# A nanobody against a DUF3127 domain-containing protein

The surface this nanobody covers is a patchwork of strands, loops and helix, with aromatic and proline side chains at its heart and charged residues around the rim. It belongs to a DUF3127 domain-containing protein from a candidate division TA06 bacterium. However plausible they look, the structures and binding effects described here are computed, not measured.

Target sequence: MPERKDPLRVDTVGVTIKIMTEPFVINTTRGYAPAVNVQVQDTGEERTMFIGAKSLADPLQHMVESNGGRFSGLKLSLKKQSDDRYAGYLVDEVKD

Starting nanobody: QVQLQESGGGLVQAGGSLRLSCTASGRTSSIILMGWFRQAPGKEREFVATVTWRDGTTDYADSVKGRFTISRDNAKNTVYLQMNSLKPEDTAVYYCAAFGFGFRGGSDQNLYWGQGTQVTVSS

Residues are numbered sequentially along each chain, not by an antibody scheme. Each step makes substitutions in the incumbent, the best design so far, and is compared with it.

## CDR1 and CDR2

How is binding affected by p.Ser29Thr + p.Ser30Thr?

Prediction: It isn't, really. Both CDR1 serines only graze target Gln61, as do the threonines. The added methyl groups seem to find nothing to bury against, and the starting design remains the incumbent.

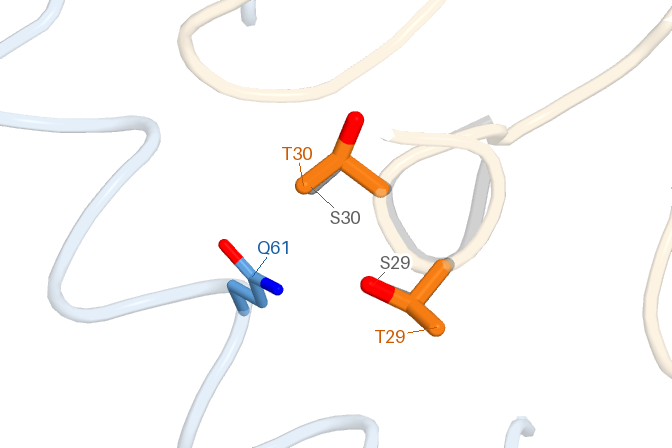
Binder p.Ser29Thr + p.Ser30Thr beside target Gln61, with old side chains gray, new ones orange and target residues blue. In every panel, a dashed line is a polar contact in that particular model; the discussion ignores those that don't recur across predictions.

Is p.Leu33Trp + p.Asp59Phe bad news for binding?

Prediction: Yes, binding suffers, and the pair is dropped. In CDR1, Leu33 rests on target Pro23, Phe24 and Val25, whereas tryptophan keeps only Val25. In CDR2, Phe59 extends the aspartate's contact with target Met1 to Pro2, Glu22 and Phe24. Binder Ile32 and Thr52 both leave target Pro23, so the bulkier pair may be crowding this patch.

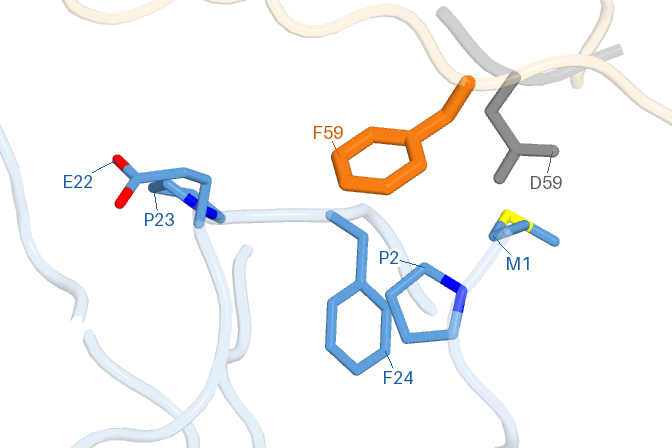
Binder p.Asp59Phe with target Met1, Pro2, Glu22, Pro23 and Phe24.

Relative to the incumbent, is p.Leu33Phe + p.Leu111Ala a tighter or a looser binder?

Prediction: Neither; affinity is comparable and the incumbent stays. Phe33 keeps the leucine's partners and adds target Pro34. In CDR3, shortening Leu111 removes a faint touch on target Tyr32, and binder Thr52 loses target Pro23. Small gains and losses may cancel.

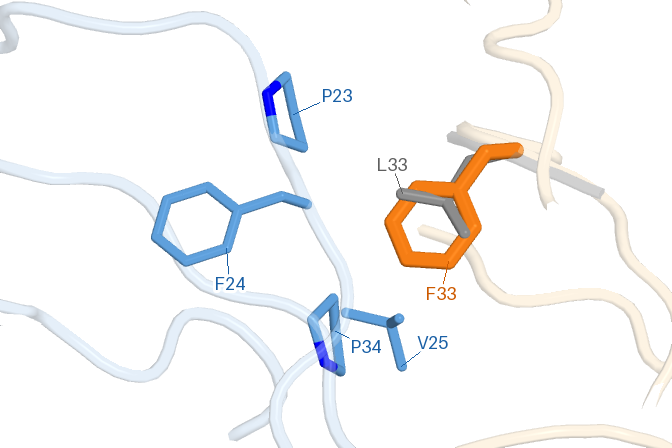
Binder p.Leu33Phe with target Pro23, Phe24, Val25 and Pro34.

Does p.Arg54Ser + p.Asp55Gly leave the nanobody binding better or worse?

Prediction: Better, and this becomes the incumbent. In CDR2, Ser54 lies against target Gly69 as the arginine does. Asp55 presses on target Glu22, acid against acid, while glycine merely brushes target Arg70. Relief of that repulsion is a likely explanation, though the serine may contribute too.

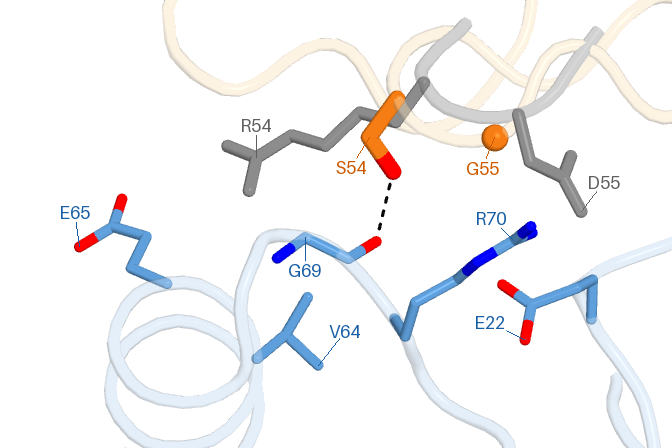
Binder p.Arg54Ser + p.Asp55Gly with target Glu22, Gly69 and Arg70.

## Around the target's strands and helix

Does p.Ile32Leu + p.Phe99Tyr bind the target more strongly?

Prediction: No, it appears to bind far more weakly and is discarded. In CDR1, Ile32 sits against target Pro23 and Ile51, but leucine scarcely reaches Ile51. In CDR3, Tyr99 keeps the phenylalanine's contacts with target Val25, Tyr32 and Pro34, bringing a hydroxyl into largely nonpolar surroundings. Either the looser packing or the cost of burying that polar group could be responsible.

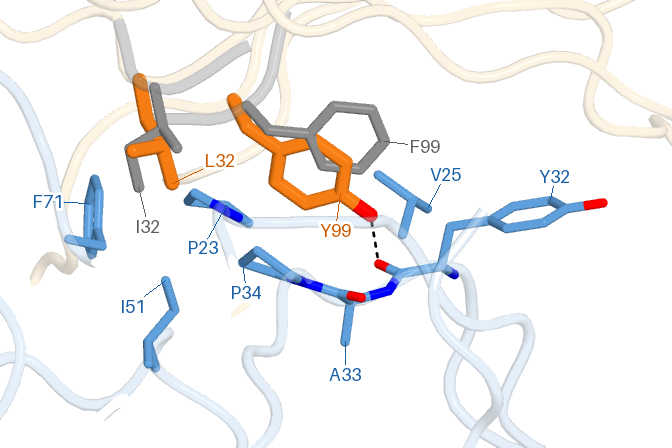
Binder p.Ile32Leu + p.Phe99Tyr with target Pro23, Val25, Tyr32, Pro34 and Ile51.

In what direction, if any, would p.Thr50Ile + p.Phe101Leu move binding?

Prediction: Steeply downward, so the incumbent stands. Thr50 in CDR2 nestles against target Val25; the larger isoleucine hardly meets it, and binder Leu33 loses it too. In CDR3, Leu101 retains target Ala57, Gln61 and Phe71 while trading Leu60 for Ile51. The disturbance around Val25 suggests a poor fit at position 50, but the two effects are not separated.

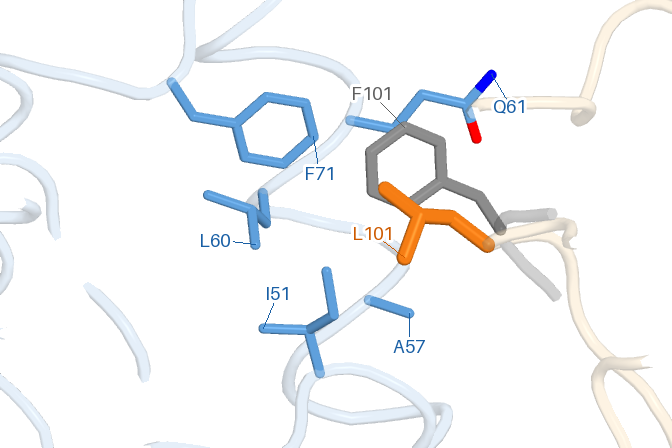
Binder p.Phe101Leu with target Ile51, Ala57, Leu60, Gln61 and Phe71.

How is binding affected by p.Ile32Met + p.Asp59Phe?

Prediction: Positively, and both substitutions are carried forward. Flexible Met32 keeps target Pro23 and Ile51 and also reaches Pro34 and Phe71. Phe59 gives up the aspartate's hydrogen bond to the target Met1 backbone but covers Met1, Pro2 and Phe24. Broader nonpolar burial plausibly outweighs binder Leu33 losing target Phe24 and Val25. Since Phe59 also features in the weaker Trp33 variant, that loss now looks more attributable to the tryptophan or the combination.

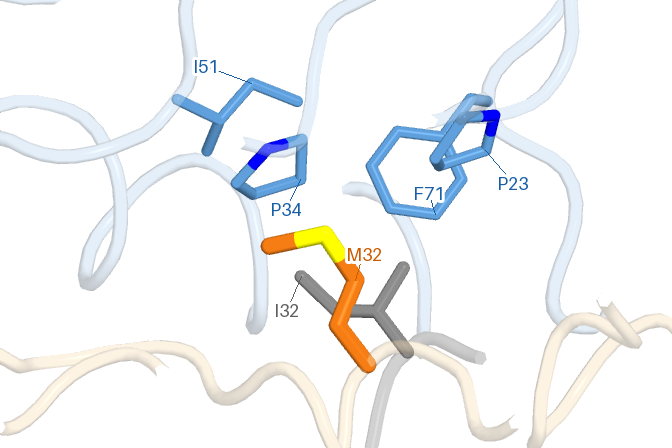
Binder p.Ile32Met with target Pro23, Pro34, Ile51 and Phe71.

Is p.Thr52Phe + p.Phe59Thr bad news for binding?

Prediction: Yes, binding suffers badly, and neither is kept. Position 52 in CDR2 exchanges target Pro23 for Phe71. Thr59 hydrogen-bonds to the target Pro23 backbone but abandons Met1, Pro2 and Phe24. The nanobody shifts on the target, and its Met32 loses Pro23 and Phe71. The new contacts apparently cannot replace that packing.

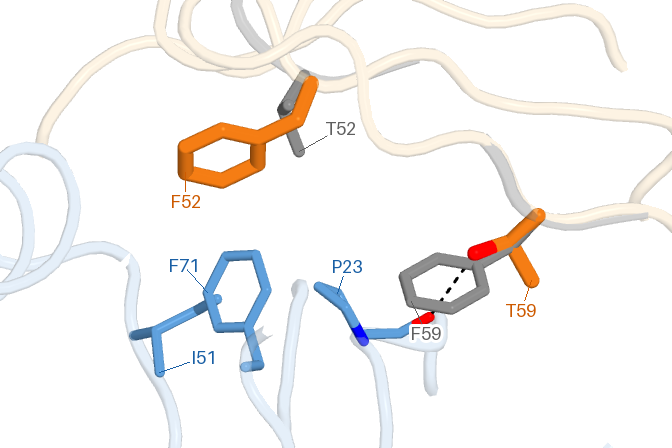
Binder p.Thr52Phe + p.Phe59Thr with target Pro23, Ile51 and Phe71, the old binder overlaid on the new pose.

Is p.Thr50Leu + p.Phe103Leu a tighter or a looser binder than the incumbent?

Prediction: Much looser, so it is set aside. Leu50 still meets target Val25, but binder framework residue Phe47 loses Val25 and its backbone hydrogen bond to target Tyr32. Binder Met32 also leaves target Phe71. In CDR3, Leu103 gives up only glancing contact with target Gly52, Ala53 and Lys54. As with isoleucine, a larger hydrophobic residue at position 50 may unsettle its neighbours.

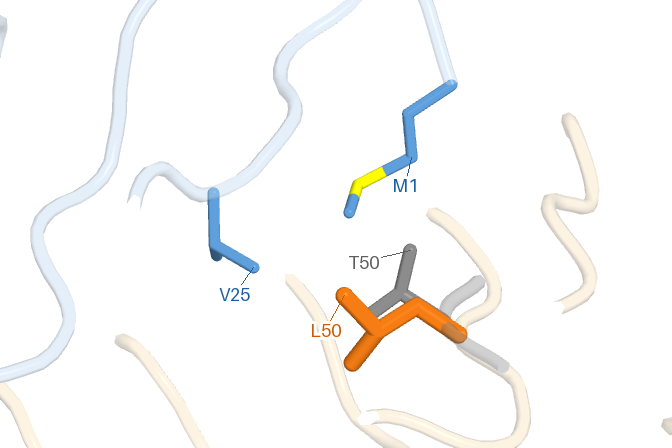
Binder p.Thr50Leu with target Met1 and Val25.

## CDR3 and the rim

Does p.Phe103Leu + p.Gly106Phe leave binding better or worse?

Prediction: Neither; binding looks about equal and the incumbent holds. Leu103 just skims target Lys54, and position 106 makes no lasting contact as either glycine or phenylalanine. Binder Arg104 picks up target Gly52. Leu103 being tolerated here points to Leu50 as the likelier cause of the previous loss.

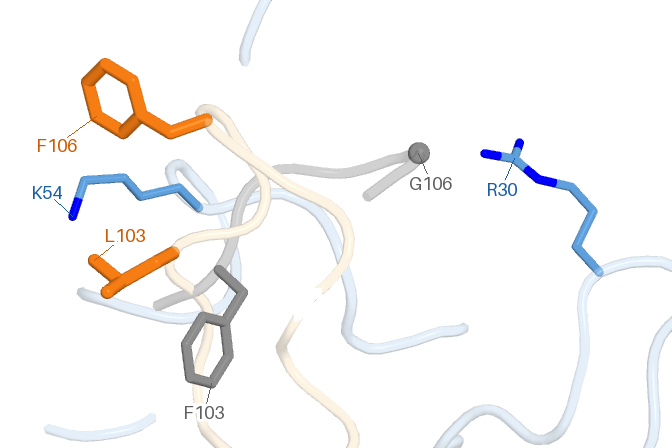
Binder p.Phe103Leu + p.Gly106Phe with target Arg30 and Lys54.

Does p.Gly55Asn + p.Gly102Leu bind more strongly?

Prediction: No, it appears comparable and is not adopted. Where Gly55 only brushes target Gly69, uncharged Asn55 hydrogen-bonds to that residue's backbone and to target Glu22. Position 102 stays marginal, near target Asp58. Binder Asp108 gains a salt bridge to target Arg30, but binder Phe47 loses target Tyr32 and Thr50 loses target Val25. Gains at the rim may be offset at the centre.

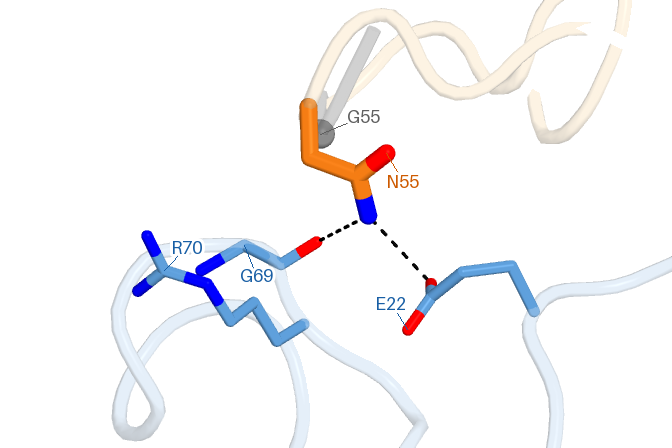
Binder p.Gly55Asn with target Glu22, Gly69 and Arg70.

Which way, if any, would p.Leu33Ile + p.Phe101Ala move binding?

Prediction: It stays put, as does the incumbent. Ile33 adds target Phe24, Val25 and Pro34 to the leucine's Pro23. Ala101 surrenders the ring's packing on target Ala57, Gln61 and Phe71, while binder Gly102 gains a backbone hydrogen bond to target Gly52. Binder Met32 moves from target Pro23, Pro34 and Phe71 to Ala57. The contacts do not fully explain why so much rearrangement costs so little.

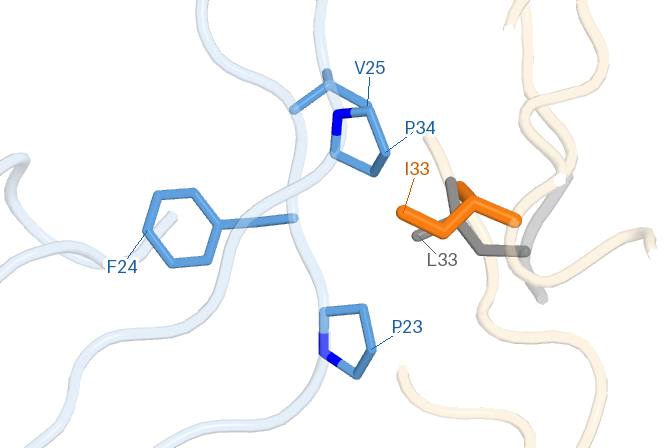
Binder p.Leu33Ile with target Pro23, Phe24, Val25 and Pro34.

## The strand face and its flanks

How is binding affected by p.Leu33Pro + p.Phe99Tyr?

Prediction: Very negatively, and the pair is rejected. Pro33 adds target Val25 and Pro34 to Pro23. Tyr99 leaves target Val25 and hydrogen-bonds to the backbone of target Tyr32 and Ala33. The pose shifts, taking binder Met32 off target Pro23 and Phe71. Both Tyr99 variants fare badly, which casts suspicion on the hydroxyl, although proline could also distort CDR1.

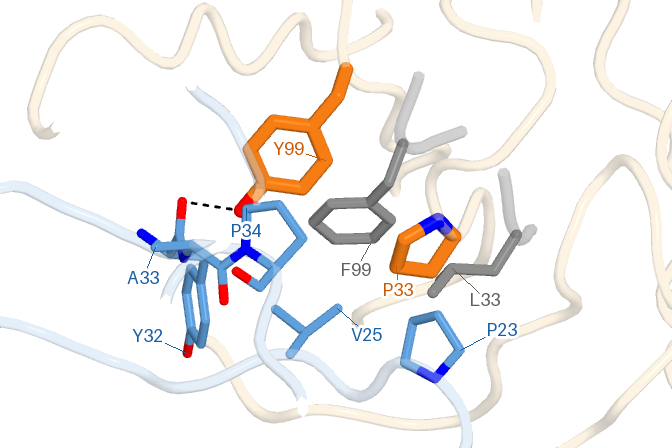
Binder p.Leu33Pro + p.Phe99Tyr with target Pro23, Val25, Tyr32, Ala33 and Pro34.

Is p.Phe103Trp + p.Leu111His bad news for binding?

Prediction: No, it is neutral news, and the incumbent remains. Trp103 loses the phenylalanine's light contact with target Gly52, Ala53 and Lys54, and His111 grazes target Tyr32 just as leucine does. Both CDR3 positions seem too peripheral to matter much.

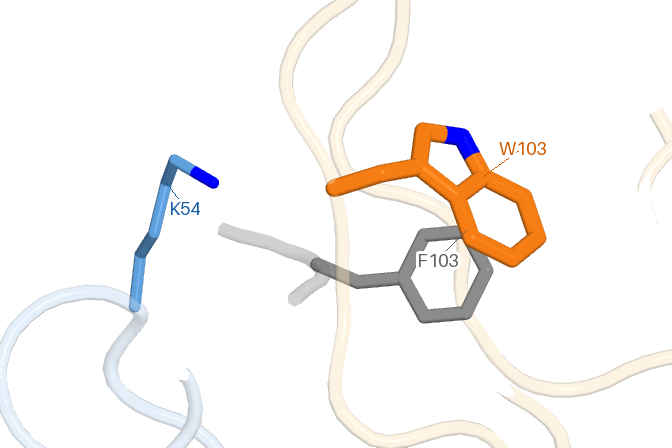
Binder p.Phe103Trp near target Lys54, the old binder overlaid on the new pose.

Is p.Ser30Thr + p.Leu33Ile tighter or looser than the incumbent?

Prediction: Neither; affinity roughly matches, so nothing is carried forward. Thr30, like serine, only skims target Gln61. Ile33 keeps target Pro23 and adds Phe24, suggesting that leucine and isoleucine serve about equally here.

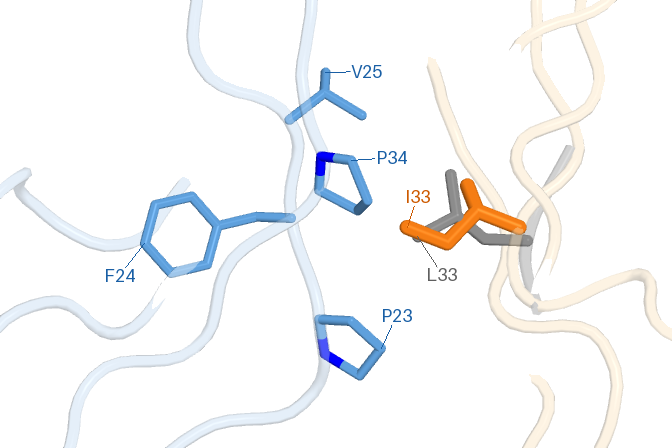
Binder p.Leu33Ile with target Pro23, Phe24, Val25 and Pro34.

Does p.Phe59Asp + p.Asn110Asp leave binding better or worse?

Prediction: Worse, and the incumbent is retained. Asp59 restores the hydrogen bond to the target Met1 backbone but loses Pro2 and Phe24. In CDR3, Asp110 loses the asparagine's faint contact with target Gly52. This supports the value of a ring at position 59, though the added charge at 110 could share the blame.

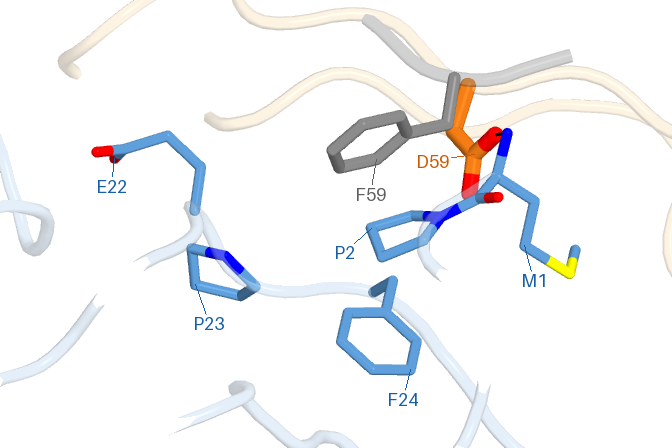
Binder p.Phe59Asp with target Met1, Pro2, Glu22, Pro23 and Phe24.

## The whole interface

The best design overall carries p.Ile32Met + p.Arg54Ser + p.Asp55Gly + p.Asp59Phe. It is predicted to bind far better than the starting nanobody, with a confidently modelled interface.

Final nanobody: QVQLQESGGGLVQAGGSLRLSCTASGRTSSIMLMGWFRQAPGKEREFVATVTWSGGTTFYADSVKGRFTISRDNAKNTVYLQMNSLKPEDTAVYYCAAFGFGFRGGSDQNLYWGQGTQVTVSS

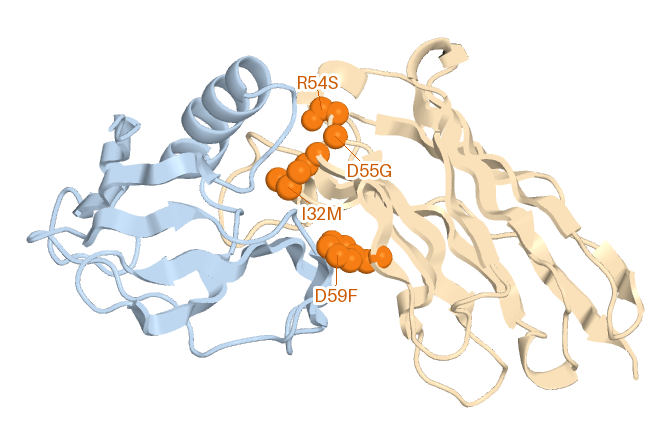
The final complex, with the target pale blue, the binder pale orange and side chains that differ from the start as orange spheres.

What does this target want from a binder? The predictions favor close nonpolar packing, with the caveat that every substitution is tested in a pair. Binder Met32 spans target Pro23, Pro34, Ile51 and Phe71; Phe59 covers target Met1, Pro2 and Phe24; and Phe99 sits on target Val25, Tyr32 and Pro34. Framework residues Phe37, Arg45 and Phe47 hold target Tyr32 through packing and backbone hydrogen bonds.

They also favor small threonines at binder positions 50 and 52, leucine, isoleucine or phenylalanine at 33, and small, uncharged residues at 54 and 55, near target Gly69 and Glu22. Binder Phe101 lies against the target's helix but is not always essential, while positions 29, 30, 103, 106 and 111 look permissive.

The predictions argue against an acid facing target Glu22 and, on the binder, against tyrosine at 99, leucine or isoleucine at 50, phenylalanine at 52, tryptophan or proline at 33, and giving up the ring at 59. Extra hydrogen bonds bring no predicted gain when central packing is lost along the way.